Interviewer: The target is a nuclear transport factor 2 family protein from Amycolatopsis, possibly one domain of it.

Its sequence: MATVSEATKPATGGAVAHSPDGAASVMEEYFHALGAKDLETVCRITGPAFDGGMKECRDLTPVQFGMLSDDDLKKLKAIRVDRAKLQSKGPDKVVVPPASIAPQIAMMAAEPKTFTMAWRGGTWVVVD

The starting minibinder, 88 residues long: GIKNMTMKELVEEISKARRRMGDLIPEVQELMKKGKASPELIEAYKKAGKVFLPLFFNRNLKALTREQLEKVLRESLDAIEKMEKLKN

Predicted structure:
Amino acid sequence: MATVSEATKPATGGAVAHSPDGAASVMEEYFHALGAKDLETVCRITGPAFDGGMKECRDLTPVQFGMLSDDDLKKLKAIRVDRAKLQSKGPDKVVVPPASIAPQIAMMAAEPKTFTMAWRGGTWVVVD
Amino acid sequence: GIKNMTMKELVEEISKARRRMGDLIPEVQELMKKGKASPELIEAYKKAGKVFLPLFFNRNLKALTREQLEKVLRESLDAIEKMEKLKN
Repeated sequence: MATVSEATKPATGGAVAHSPDGAASVMEEYFHALGAKDLETVCRITGPAFDGGMKECRDLTPVQFGMLSDDDLKKLKAIRVDRAKLQSKGPDKVVVPPASIAPQIAMMAAEPKTFTMAWRGGTWVVVD
Repeated sequence: GIKNMTMKELVEEISKARRRMGDLIPEVQELMKKGKASPELIEAYKKAGKVFLPLFFNRNLKALTREQLEKVLRESLDAIEKMEKLKN
């Protein structure tokens, strides 16, 4: 157990790698937070991208939580992002195609979507 | 009407509709938790969620086409009206 990934977790909790690997980790954290209905974490990661900022994220995200089935929530908590399928578009932009995300919740399977992440303010933000 | 709005006006009206949804949804959720939401209200709530569920994926309204914005606004206003009428 001494060699588990917990030993590589940032000690400060604030050091996000400025790399596709860091983007993948933040993308996974975003999906896991959705599955846990963790409003604070969801809006920390994607709130800056809302036209109405953090307040809009906090107002809208609970609506979205109410539409996720128990099966959706379980799948969101289990999502992994396949780093080999990420597409860097310069140092500050990572494209996350649907093929890199598994498992898929019902909405994603029905209407596959590519996500975009941008480096802003010392971290990765889900912007699309 | 909606077809006469500028793109800026469409975004502003959708933003207002989103804020009204933010106020309405907790009220409807409480009624549903208490078993006081009619089947019709539950259906209106589900339809409203279909308008807002894609917000996981489309946070920036300015990236949407005019047709998409008109559809979102029309569906948002209809969902709000139905929920307001049925929550009583």

Where is the site?

Designer: It spans helices, loops and strands, with hydrophobic target residues such as Phe50, Leu60, Met67 and Met107 alongside charged Glu56, Lys113 and Asp128. All structures and binding effects here are computed predictions, not laboratory measurements.

Interviewer: Call the best design so far the baseline. Is a candidate with leucine in place of the binder's Arg59 and tyrosine in place of Asn60 worth keeping?

Designer: No, predicted binding declines. In the binder's loop, Arg59 hydrogen-bonds to target Tyr30 and Thr46, while Asn60 has no steady partner. The candidate cannot be placed reliably, so the cause is unclear.

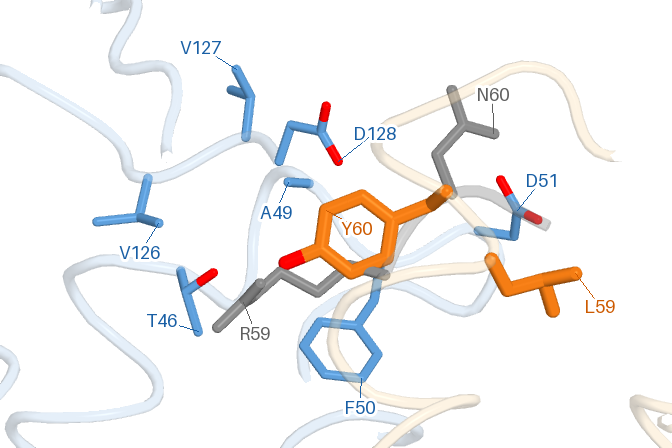
Leucine and tyrosine in place of Arg59 and Asn60, overlaid on the baseline pose near target Thr46, Phe50 and Asp128, with old side chains gray, new ones orange and target residues blue. Dashes in these pictures mark polar contacts in a single prediction; the text goes by what most predictions agree on, which may be fewer bonds.

Interviewer: Does tyrosine in place of Ile25, with leucine in place of Phe56, outperform the baseline?

Designer: No, they are predicted to perform alike. On the binder's first helix, position 25 trades target Val63 for Met67. On the second, position 56 keeps target Gln64 and adds Val63 and Met67, without evident benefit.

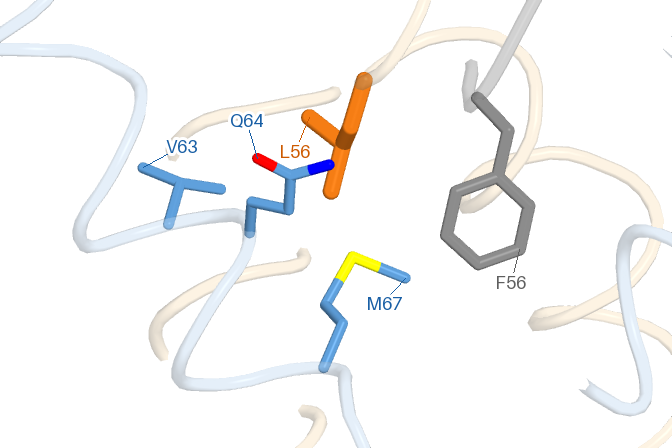
Leucine in place of Phe56 near target Val63, Gln64 and Met67, with the baseline overlaid on the new pose.

Interviewer: How do threonine in place of Leu53 and tyrosine in place of Leu55 affect the favourability of binding?

Designer: It is essentially unaffected in the prediction. Position 53, on the second helix, loses target Gln64 and Met67 but keeps Met107, suggesting the lost contacts are dispensable here. Neither residue at 55 steadily engages the target.

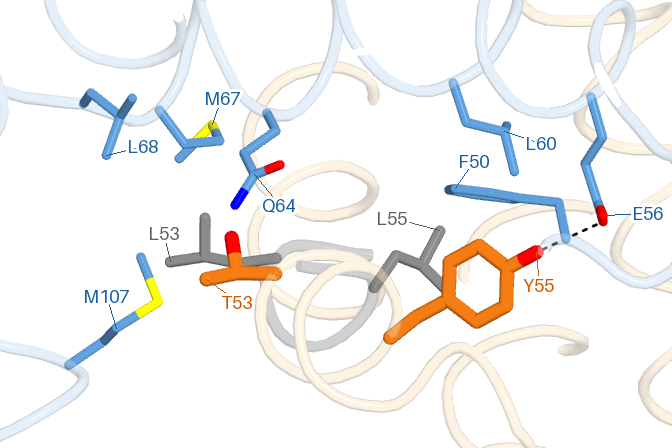
Threonine and tyrosine in place of Leu53 and Leu55, with target Gln64, Met67 and Met107.

Interviewer: Tyrosine in place of Arg18, aspartate in place of Phe57: tighter, looser or the same?

Designer: Looser, as modelled. Arg18, on the first helix, forms a salt bridge with target Glu56, and Phe57, on the second, rests against target Met107, Lys113 and Phe115. No dependable pose emerges; losing the charge pair or putting a charge among hydrophobic groups could each be responsible.

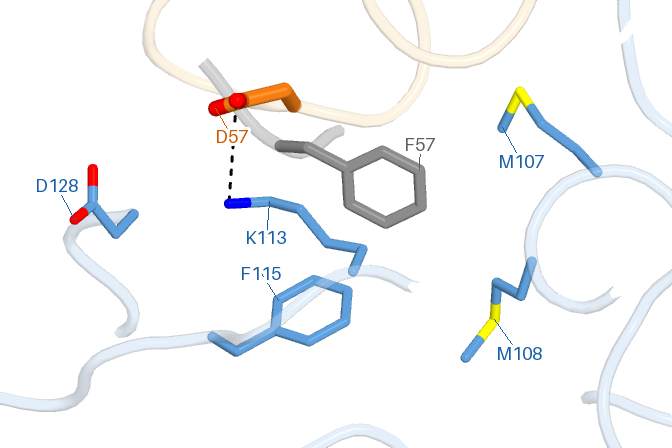
Aspartate in place of Phe57, with target Met107, Lys113 and Phe115.

Interviewer: Would tyrosine in place of Leu53 and threonine in place of Arg59 be worth adopting?

Designer: Not especially; predicted binding barely changes. Tyr53 retains only target Met107, Thr59 has no steady contact, and Phe57 loses its backbone hydrogen bond to target Lys113. The arginine's hydrogen bonds therefore seem inessential.

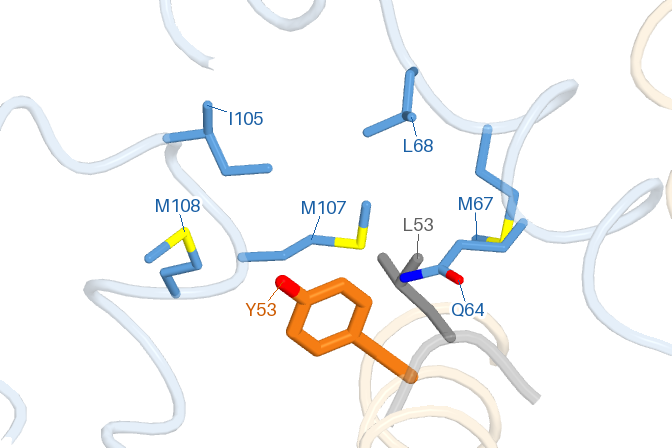
Tyrosine in place of Leu53, with target Gln64, Met67 and Met107.

Interviewer: Does phenylalanine in place of both Ile25 and Arg59 beat the baseline?

Designer: No, computed binding is similar. Phe25 meets target Met67 instead of Val63, and Phe59 gives up the hydrogen bonds, lying against target Thr46, Ala49, Phe50 and Phe115. The pose shifts, bringing Phe57 to target Tyr30 and Phe31, so gains and losses may cancel.

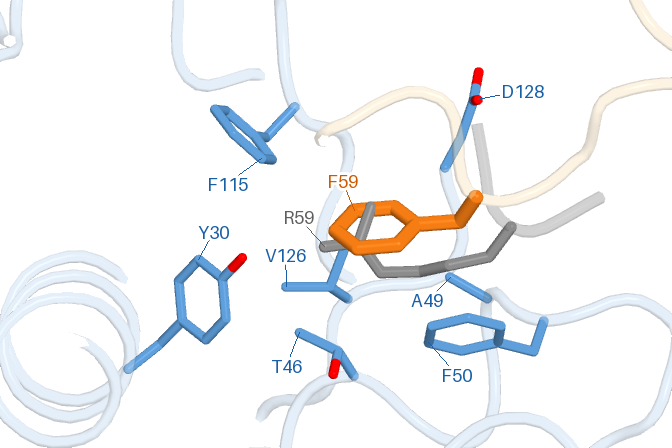
Phenylalanine in place of Arg59, with target Thr46, Ala49, Phe50 and Phe115.

Interviewer: What happens to favourability with valine in place of Arg18 and isoleucine in place of Gly49?

Designer: It is predicted to go down. Valine cannot form the salt bridge to target Glu56, and isoleucine adds bulk where the second helix's Gly49 grazes target Met67. Without a trustworthy pose, both explanations are tentative.

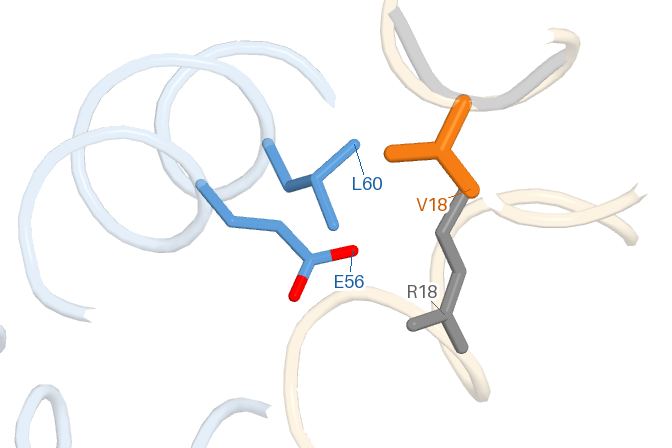
Valine in place of Arg18, overlaid on the baseline pose near target Glu56 and Leu60.

Interviewer: Your verdict on valine in place of Ile14 and alanine in place of Arg59?

Designer: Far tighter by prediction, and this becomes the baseline. Position 14, on the first helix, has no steady contact either way. Ala59 sits against target Ala49 and Phe50, Arg18 gains target Phe50, and Phe57 trades packing against target Lys113 for Tyr30 and Phe31. A methyl group may let the loop settle closer than arginine does, though neither mutation is tested alone.

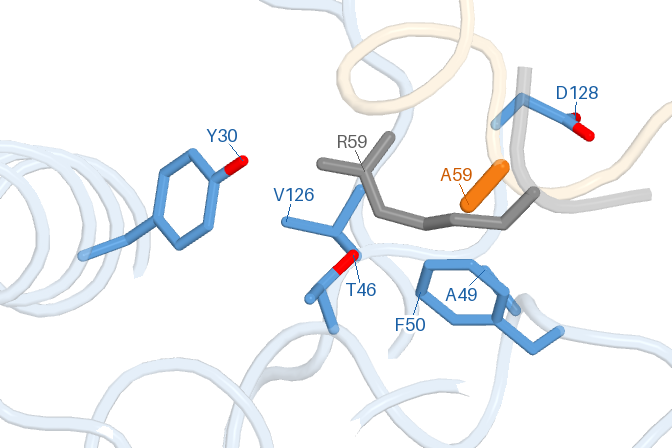
Alanine in place of Arg59, with target Tyr30, Thr46, Ala49 and Phe50.

Interviewer: Is glycine in place of Phe57 worth keeping?

Designer: No, predicted binding declines sharply. The ring nestles among target Tyr30, Phe31, Leu34, Met107, Met108 and Phe115, whereas glycine only brushes target Lys113 and Asp128. This lone mutation suggests Phe57 is a hydrophobic anchor.

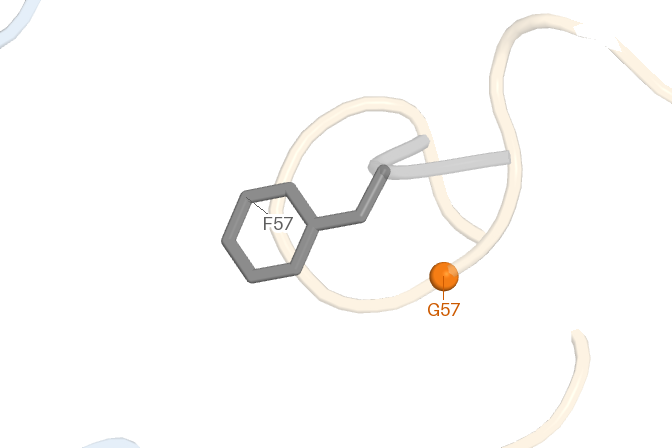
Glycine in place of Phe57, with the baseline overlaid on the new pose and no target residue near enough to draw.

Interviewer: Does glycine in place of Ala59, with methionine in place of Asn60, outperform the baseline?

Designer: No, it is predicted to underperform badly. In this baseline, Asn60 hydrogen-bonds to target Asp128 and the backbone of target Val127. Methionine loses those bonds, and glycine only skims target Ala49 and Phe50. Either loss could unsettle the loop.

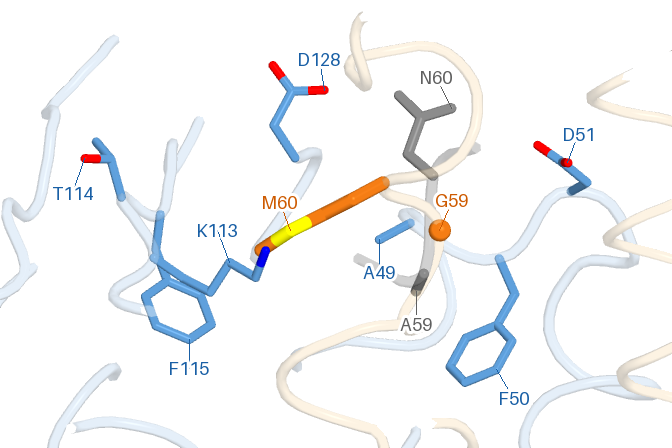
Glycine and methionine in place of Ala59 and Asn60, with target Ala49, Phe50 and Asp128.

Interviewer: How does favourability respond to leucine in place of Ala63?

Designer: It goes down, as computed. This loop position touches target Asp128 either way, but Asn60 loses its hydrogen bond there and Lys62 its salt bridge to target Asp51. The added bulk probably displaces its neighbours.

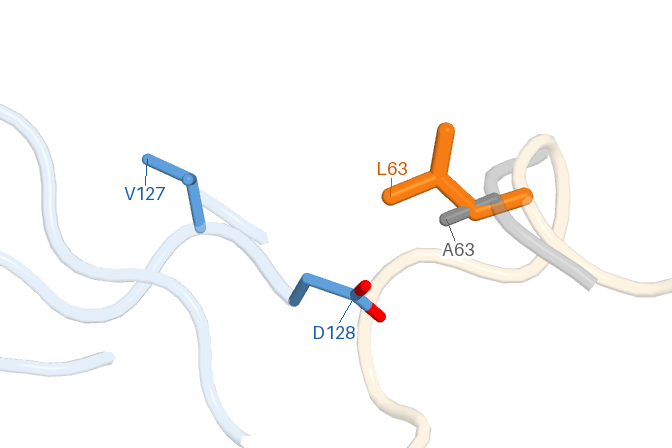
Leucine in place of Ala63, with target Val127 and Asp128.

Interviewer: Isoleucine in place of Phe57: tighter, looser or the same?

Designer: Looser, in the prediction. Isoleucine reaches target Met107, Lys113 and Phe115 but loses target Tyr30, Phe31, Leu34 and Met108. Hydrophobicity alone seems insufficient without the ring's size and shape.

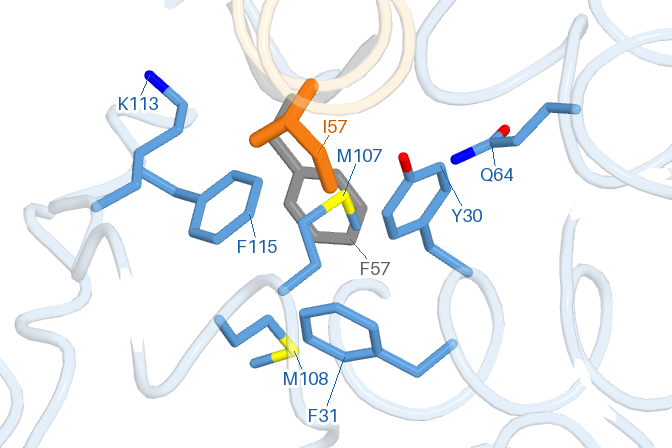
Isoleucine in place of Phe57, with target Tyr30, Phe31, Met107 and Phe115.

Interviewer: Would methionine in place of Phe56 be worth adopting?

Designer: Yes, predicted binding improves greatly, making this the baseline. Phenylalanine contacts target Leu60, Thr61 and Gln64; methionine contacts target Phe50, Leu60 and Gln64. Its flexible chain plausibly fits this surface better than a rigid ring, although that modest contact change hardly explains so large a gain.

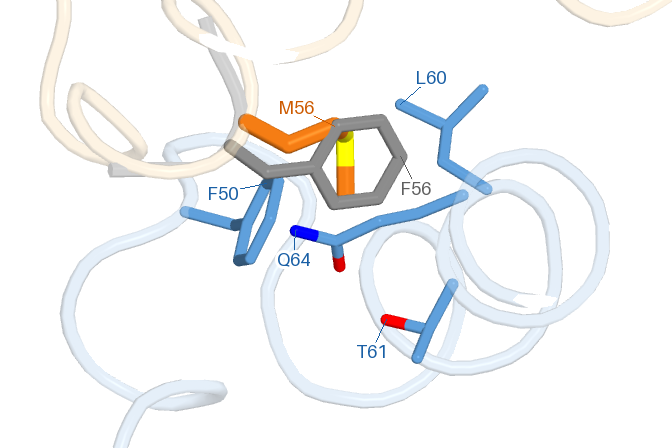
Methionine in place of Phe56, with target Phe50, Leu60, Thr61 and Gln64.

Interviewer: Does a candidate with asparagine in place of Phe52 and serine in place of Leu53 do better?

Designer: No, it is expected to bind far worse. These second-helix neighbours cover target Leu60, Val63, Gln64, Met67, Leu68 and Met107. The smaller polar replacements make only glancing contact and the pose shifts, probably because this largely hydrophobic patch loses its partners.

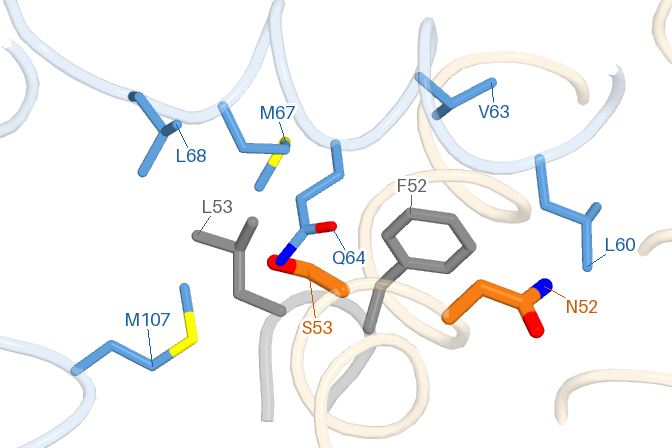
Asparagine and serine in place of Phe52 and Leu53, with target Leu60, Val63, Met67 and Met107.

Interviewer: How is favourability affected by lysine in place of Phe57 and aspartate in place of Asn58?

Designer: Its predicted fall is steep. In the loop, Asp58 turns a hydrogen bond with target Lys113 into a salt bridge, but Lys57 touches only target Lys113 and Phe115. The charge pair apparently cannot repay the lost hydrophobic packing.

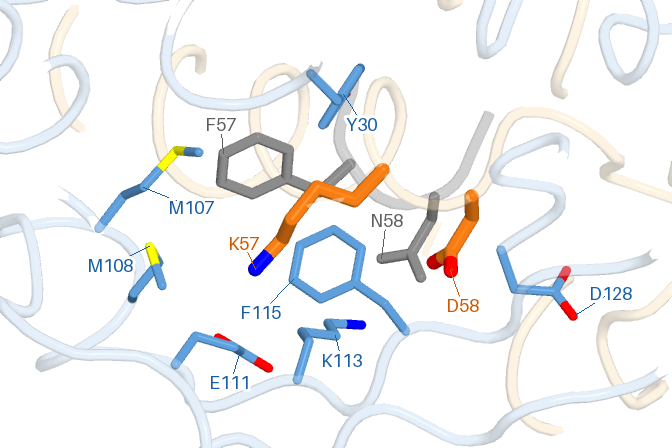
Lysine and aspartate in place of Phe57 and Asn58, with target Met107, Lys113 and Phe115.

Interviewer: Your verdict on valine in place of Leu53 and phenylalanine in place of Pro54?

Designer: Tighter, as modelled, and both are carried forward. Val53 keeps target Met67 and Met107 while losing Gln64 and Leu68. Phe54, like the proline, meets target Met107 and Glu111. Asn60 gains a backbone hydrogen bond with target Ala49, though Phe57 loses target Tyr30 and Phe31. Removing proline may relax the second helix, but the mutations' contributions cannot be separated.

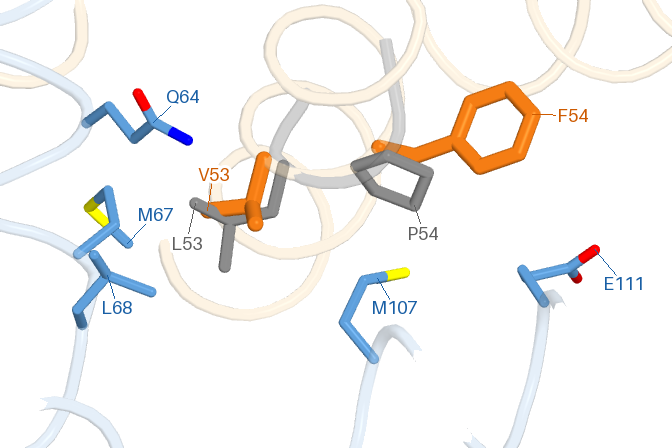
Valine and phenylalanine in place of Leu53 and Pro54, with target Met67, Met107 and Glu111.

Interviewer: Which design ranks best overall?

Designer: That one, carrying Val14, Val53, Phe54, Met56 and Ala59. It is predicted to bind far better than the start, with a confidently modelled interface.

Its sequence: GIKNMTMKELVEEVSKARRRMGDLIPEVQELMKKGKASPELIEAYKKAGKVFVFLMFNANLKALTREQLEKVLRESLDAIEKMEKLKN

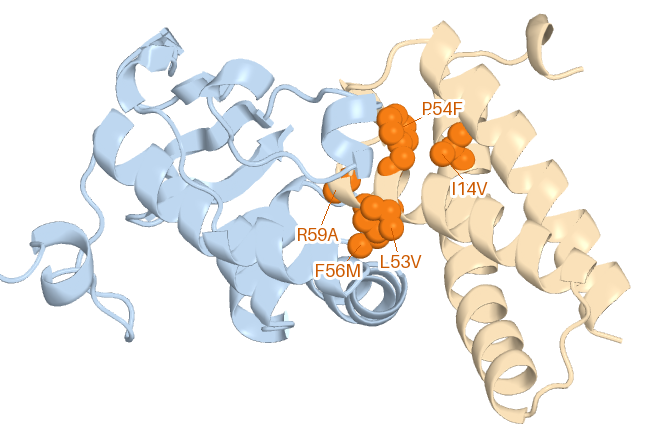
The whole final complex, with the target pale blue, the binder pale orange and side chains that differ from the start as orange spheres.

Interviewer: What does this target want from a binder?

Designer: The predictions favor a hydrophobic face on the second helix: an aromatic ring at 57 against target Leu34, Ile105 and Met107, flexible methionine at 56 against target Phe50 and Leu60, and nonpolar residues at 52 to 54, though 53 tolerates some variety. In the loop, they favor small alanines at 59 and 63, with hydrogen-bonding asparagine at 60. Positive side chains complete the modelled interface: Arg18 and Arg19 pair with target Glu56, Lys62 with target Asp51, and Lys71 with target Glu111.

They argue against shrinking or charging 57 and adding bulk at 63. On the evidence of paired mutations only, they also disfavor replacing Arg18, putting glycine at 59 with methionine at 60, and making both 52 and 53 small and polar.